Researcher: Which surface does this 73-residue minibinder cover? The target is a ferredoxin subunit from Actinomycetes.

Target sequence: MRTKIADIADLDAADGKMRVRFDQYDILITRIDGAVHAIDNRCSHAGIPLHKGRVRKCVVTCPSHLAKFDVRDGSIVRGPVEGHPDNVEPQEVFPVDLEDGAIYADLPEKVSSRWT

Starting binder: PDKRLSAEEYEWFSKNFGKLARFLMKKWEKNDIDEVMALMPDERFVREFAEEAGISESEAKQLFEDYIRLVDQ

Computed backbone of the complex, before any changes:
């Protein structure tokens, strides 16, 4: 379902990193080199809010156990510092489009995260 | 950075890194990772973590340095 999740102006005012949470969704929105991406904000390792971590280039680092994910496709760049790759899963990605200064995401009825 | 730990190093690191993660979570309500990391050279912040974790200040400082290094990688 195509849903407005944010205004581009608000994302830019937040230096290209913001959290939006409503209903079953907890979303990390990033803007990097003009590109906007949306992924599940709940770190797949332990449900830690990723927006509290560092986004550097296209990589978000979870602030707890330092798992790293590519914000463009949710892929695991690095598992938790003490764990193995099978202790973490790729982040769910919500495809976005921009229209009239707004950010829209294609949101599923059910999200993949078990940390809801 | 990509170095695998010995069994003893892994056990100590895992146990004490978990304590660090929990300590830092208390700080994130009002701060982000960069703001919290900026406090890590402060000896009062090192001492606060060391006391909460029940480890030496030297060990706490090492864990903070490891955290910063791993975030930057």
């Amino acid at each position: 379902m195509r849903t407005k999740i944010a205004d581009i102006a608000d994302l830019d005012a937040a230096d290209g990193k913001m959290r939006v949470r409503f209903d079953q969704y907890d979303i990390l929105i990033t803007r990097i080199d003009g590109a906007v991406h949306a992924i599940d904000n709940r770190c797949s390792h332990a449900g830690i809010p990723l927006h509290k971590g560092r986004v550097r280039k296209c990589v978000v680092t979870c602030p707890s156990h330092l798992a790293k994910f590519d914000v463009r496709d949710g892929s695991i760049v690095r598992g938790p510092v003490e764990g193995h790759p099978d202790n973490v899963e790729p982040q769910e990605v919500f495809p976005v489009d921009l229209e009239d200064g707004a950010i829209y995401a294609d949101l599923p009825e059910k999200v993949s995260s078990r940390w809801t | 950075p990509d170095k695998r730990l010995s069994a003893e190093e892994y056990e100590w690191f895992s146990k004490n890194f978990g304590k660090l993660a929990r300590f830092l979570m208390k700080k994130w309500e009002k701060n982000d990772i960069d703001e919290v990391m900026a406090l890590m050279p402060d000896e009062r912040f090192v001492r606060e973590f060391a006391e909460e974790a029940g480890i030496s200040e030297s060990e706490a400082k090492q864990l903070f340095e490891d955290y910063i290094r791993l975030v930057d990688q």

Modeller: Mostly loops, including target Lys52 to Arg54, Pro63 to His65, Val81 and Glu82, along with Leu66 on a strand. Binder helices 1, 2 and 4 face them. Every structure and binding effect here is computed, not measured.

Researcher: How would you describe the impact of p.Leu70His on binding?

Modeller: Strongly negative, most likely. Both side chains, on helix 4, rest against target Leu66 while the backbone hydrogen-bonds to target Arg78. The contacts don't explain the drop, though polar histidine may suit that greasy neighbour poorly.

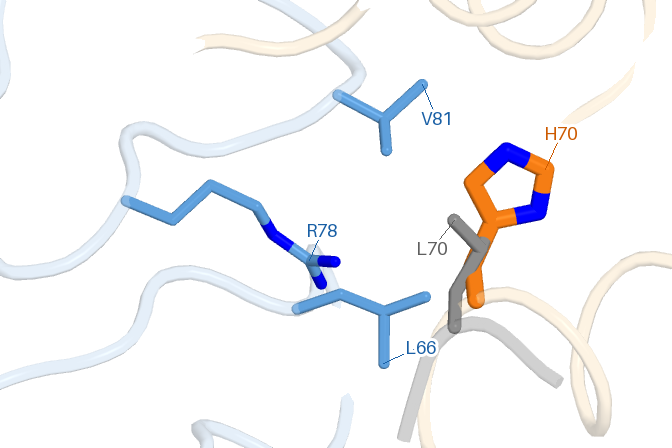
p.Leu70His near target Leu66, Arg78 and Val81, with the old side chain gray, the new orange and the target blue. The close-ups each come from a single predicted structure, whose polar contacts are dashed; a bond that most other predictions lack is treated as absent in the text.

Researcher: Does p.Arg4His + p.Ser14Ala + p.Trp28Leu reduce binding?

Modeller: No, predicted binding holds. Binder position 4 stays off the interface, and Ala14 only grazes target Glu82, where serine packed. Leu28 keeps tryptophan's contact with target Pro63 and its backbone bond to Lys52, so the large ring seems dispensable. The parent sequence stays.

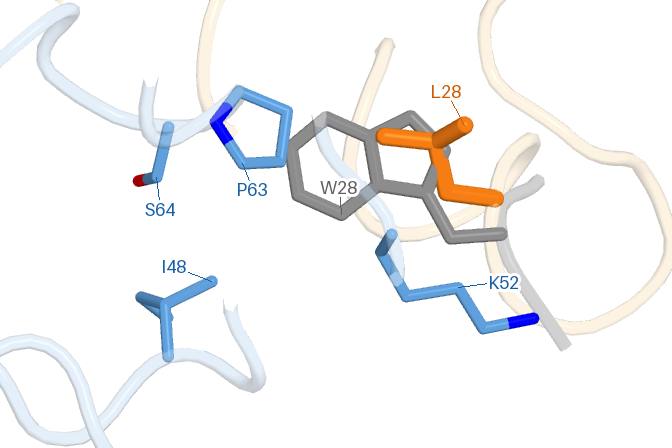
p.Trp28Leu near target Lys52, Pro63 and Ser64.

Researcher: Does p.Tyr10His + p.Met25Trp + p.Trp28Gln improve recognition?

Modeller: No, predicted recognition is about the same. On helix 1, His10 loses tyrosine's hold on target Glu82, while Trp25 reaches target Pro49 as well as Ile48. Gln28 trades target Pro63 for a second bond to Lys52. Gains and losses may cancel.

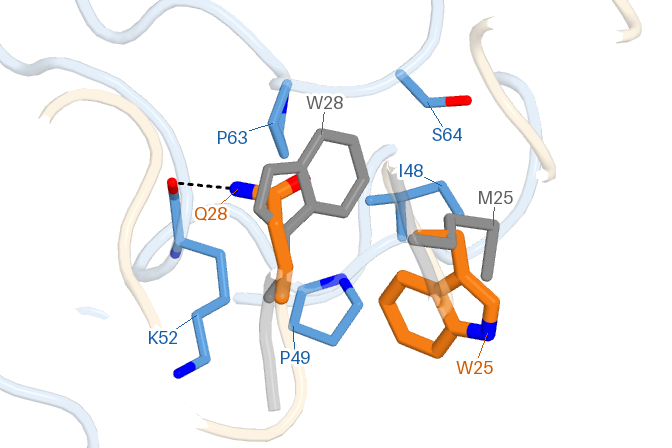
p.Trp28Gln and p.Met25Trp near target Ile48, Pro49, Lys52 and Pro63.

Researcher: Which direction does binding move with p.Tyr67Ala?

Modeller: Sharply downward, in the prediction. The helix 4 tyrosine lies against target Leu66 and hydrogen-bonds to the backbone of Pro63. Alanine reaches neither, which suggests it removes an anchor.

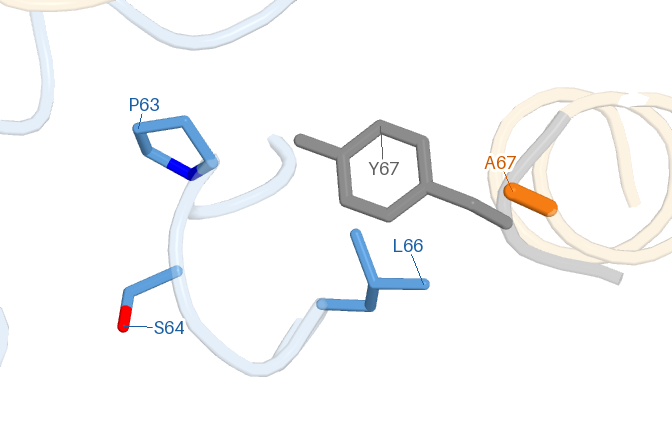
p.Tyr67Ala near target Pro63, Ser64 and Leu66.

Researcher: Is p.Ala21Leu + p.Glu29His + p.Asp34Thr worth pursuing?

Modeller: No, it is expected to bind far worse. The mutant has no reliable placement, so its contacts are unknown. Binder Ala21 and Glu29 only brush the target in the parent sequence, but Asp34 forms a salt bridge with target Arg54. Losing that charge is one possible cause.

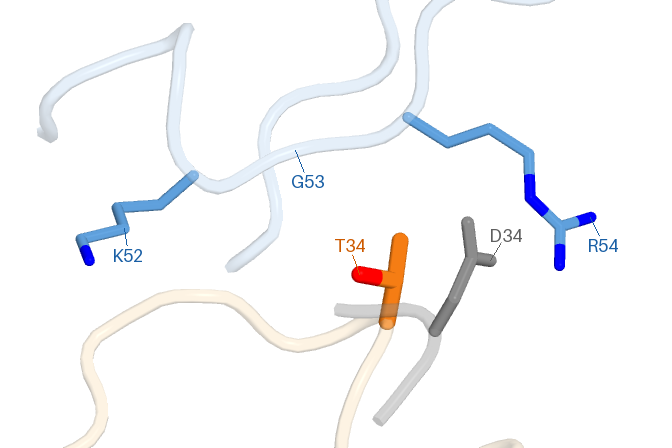
p.Asp34Thr near target Lys52, Gly53 and Arg54, with the mutant laid onto the parent sequence's pose.

Researcher: What is the impact of p.Ser14Pro + p.Ala21Lys + p.Glu29Gln?

Modeller: Very negative, most likely. Binder Lys21 gains packing and a hydrogen bond with target His65, and Gln29 remains marginal. Pro14 loses target Glu82 and could distort helix 1, but no swap is tested alone.

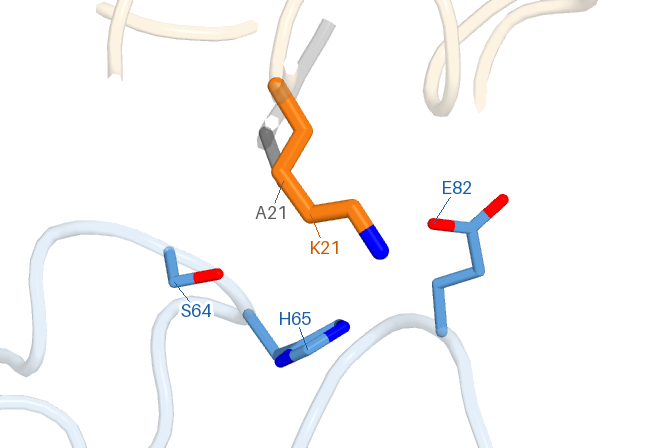
p.Ala21Lys near target Ser64, His65 and Glu82.

Researcher: Does p.Phe13Gly + p.Leu70Ile + p.Asp72Ser reduce binding?

Modeller: Yes, the predicted loss is large. Binder Gly13 gives up the packing on target Val81, and Ser72 turns a salt bridge with target Arg54 into a hydrogen bond. Ile70 keeps target Leu66 and adds Val81, but its backbone bond shifts from Arg78 to Lys68. Any of these could contribute.

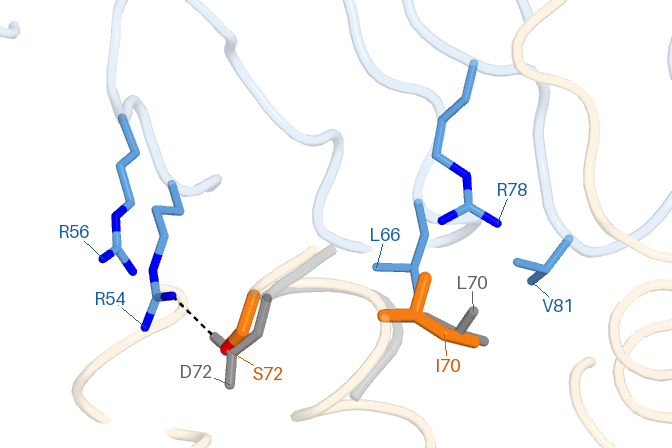
p.Leu70Ile and p.Asp72Ser near target Arg54, Leu66, Arg78 and Val81.

Researcher: Does p.Ile33Gln improve recognition?

Modeller: Yes, predicted recognition improves. On helix 2, glutamine keeps isoleucine's backbone bond with target Lys52 and its packing on Gly53 and Pro63. Where isoleucine only leaned on target Arg54, the amide hydrogen-bonds to its backbone, a plausible source of the gain. This becomes the parent sequence.

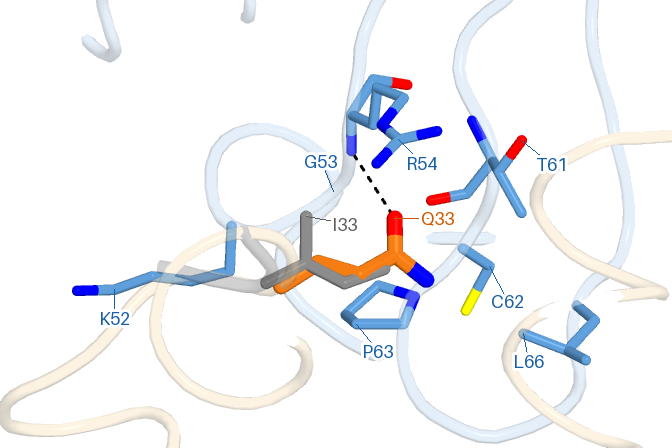
p.Ile33Gln near target Lys52, Gly53, Arg54 and Pro63.

Researcher: Which way does binding move with p.Gln33Tyr?

Modeller: Steeply downward, as modelled. Tyrosine packs along target Lys52 to Arg54 and on Pro63, but both of glutamine's hydrogen bonds vanish. The ring is probably too bulky to let the backbones pair, as isoleucine and glutamine do.

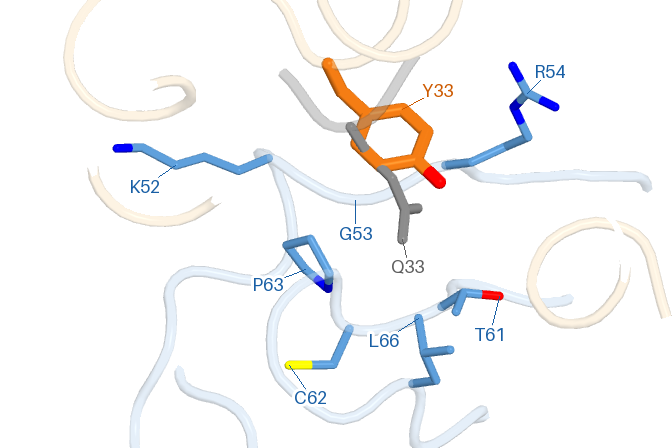
p.Gln33Tyr near target Lys52, Gly53, Arg54 and Pro63.

Researcher: Is p.Ala21Tyr + p.Val71Ser + p.Gln73Tyr worth pursuing?

Modeller: No, predicted binding is much worse. Two previously marginal binder positions gain packing, Tyr21 on target Ser64 and His65, and Tyr73 on target Lys57 and Val59. Ser71 keeps its backbone bond but loses valine's contact with target Arg54 and Leu66. That loss, or crowding by the rings, may be responsible.

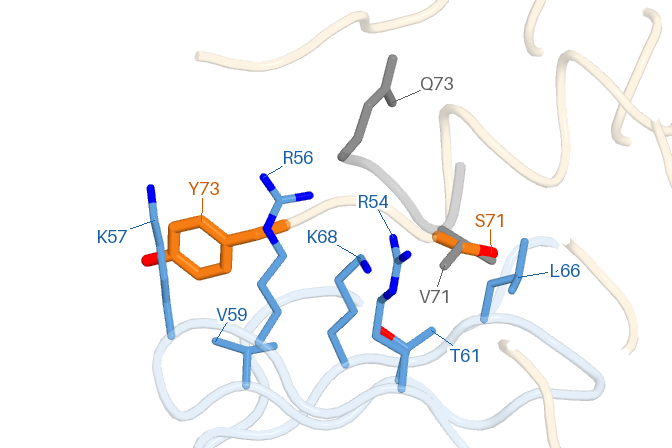
p.Val71Ser and p.Gln73Tyr near target Arg54, Lys57, Val59 and Leu66.

Researcher: How would you describe the impact of p.Glu65Ala?

Modeller: Negligible, most likely. This helix 4 position makes no lasting target contact with either side chain. The parent sequence keeps glutamate.

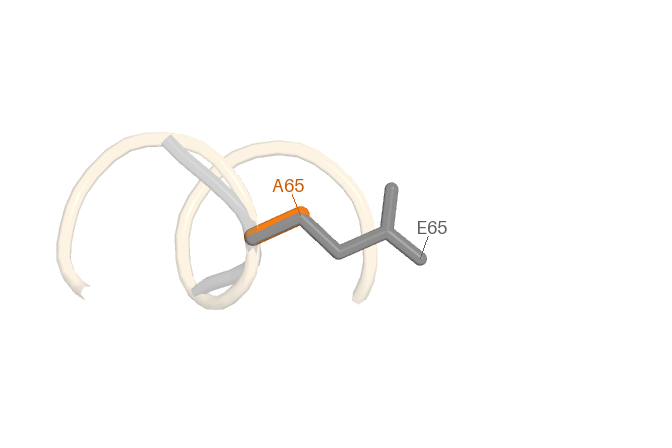
p.Glu65Ala, with no target residue close enough to draw.

Researcher: Does p.Phe13Leu + p.Asn31Phe + p.Tyr67Phe reduce binding?

Modeller: Yes, heavily, by prediction. Binder Leu13 loses target Val81, and Phe31, like asparagine, only skims target Lys52. Phe67 retains target Leu66 but lacks the hydroxyl that bonds to Pro63. Both losses are plausible causes.

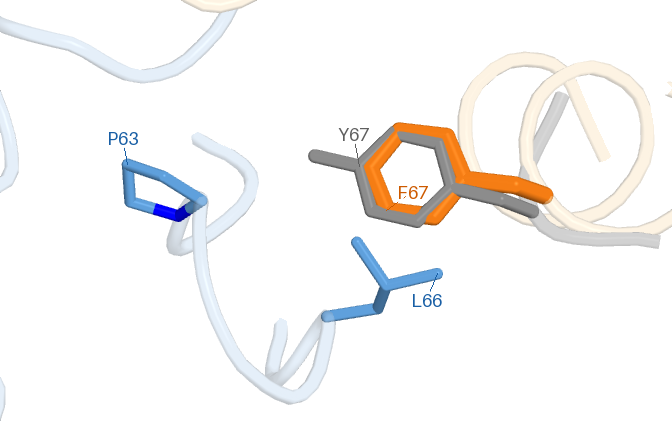
p.Tyr67Phe near target Pro63 and Leu66.

Researcher: Does p.Ser14Ala + p.Phe17Ser + p.Asn31Tyr improve recognition?

Modeller: Yes, it is predicted to. Binder positions 14 and 31 remain marginal, and Ser17 gives up phenylalanine's packing on target His65, Leu66, Val81 and Glu82. Binder Phe13 now reaches target Leu66, so helix 1 may settle differently, but the contacts don't clearly explain the gain. All three swaps enter the parent sequence.

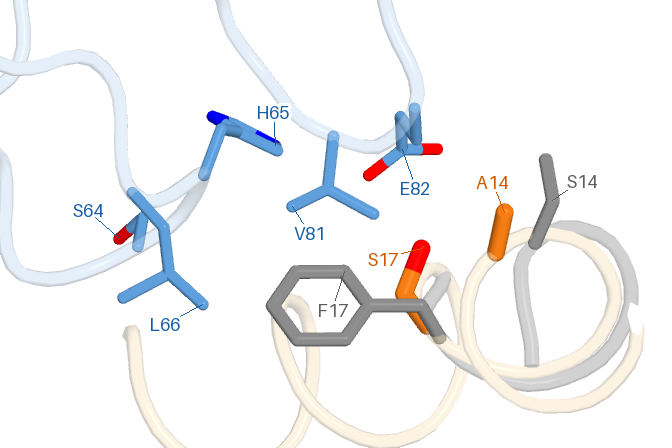
p.Phe17Ser and p.Ser14Ala near target His65, Leu66, Val81 and Glu82.

Researcher: Where does binding go with p.Ala14Leu + p.Glu29Tyr + p.Leu70Gln?

Modeller: Downward, the prediction says. Binder Leu14 gains packing on target Val81, Tyr29 stays peripheral, and Gln70 adds a hydrogen bond to target Arg78. Added contacts don't account for a decline, though a polar residue again sits against target Leu66.

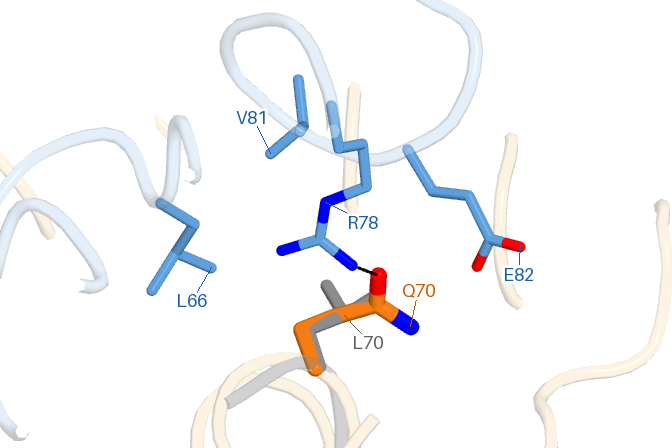
p.Leu70Gln near target Leu66, Arg78 and Val81.

Researcher: Is p.Lys26Arg + p.Glu65Asp + p.Ile68Lys worth pursuing?

Modeller: Not for binding, which is expected to stay level. None of these binder positions, on helices 1 and 4, touches the target steadily before or after.

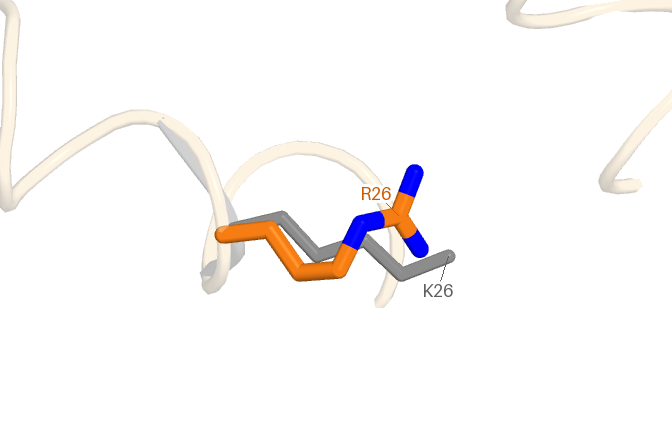
p.Lys26Arg, with no target residue close enough to draw.

Researcher: What is the impact of p.Ser17Tyr?

Modeller: Negative, most likely. Where serine scarcely touches, tyrosine packs on target Ser64, His65, Val81 and Glu82 and bonds to the Ser64 backbone. However, binder Trp28 loses its bond to target Ser64, and binder Tyr67 its packing on Pro63. The ring may push its neighbours out of place.

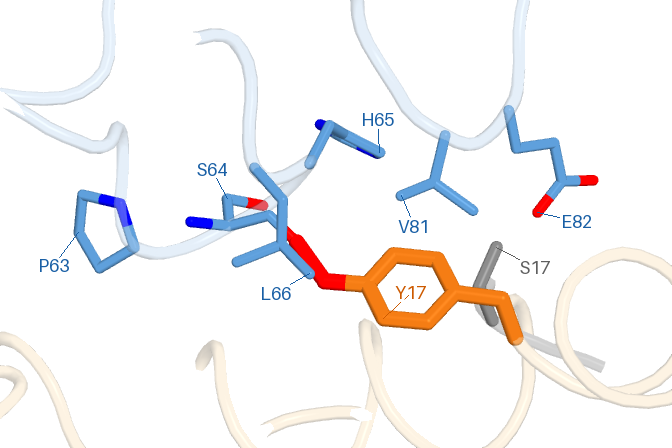
p.Ser17Tyr near target Ser64, His65, Val81 and Glu82.

Researcher: Which design comes out best?

Modeller: The one carrying p.Ser14Ala + p.Phe17Ser + p.Asn31Tyr + p.Ile33Gln. It is predicted to bind far better than the start, with a confidently modelled interface.

Final binder: PDKRLSAEEYEWFAKNSGKLARFLMKKWEKYDQDEVMALMPDERFVREFAEEAGISESEAKQLFEDYIRLVDQ

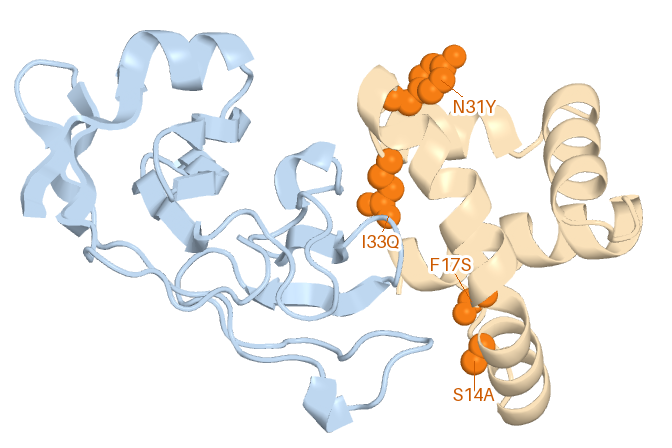
The final complex, with the target pale blue, the binder pale orange and the changed side chains as orange spheres.

Researcher: So what does this target want from a binder?

Modeller: The predictions favor glutamine at binder position 33, bonding to the target's Lys52 to Arg54 backbone, with Tyr67 and Leu70 against target Leu66. Single swaps support these choices, and also serine over tyrosine at 17.

Combined swaps suggest, less firmly, keeping binder Phe13 on target Val81, and binder Val71 and the acidic Asp34 and Asp72 around target Arg54. Binder positions 10, 25 and 28 appear more tolerant, while 26, 65 and 68 seem to matter little.

Avoid a ring at 33, a truncated side chain at 67 and, probably, polar residues at 70 or proline within helix 1. Extra contacts alone do not reliably improve predicted binding.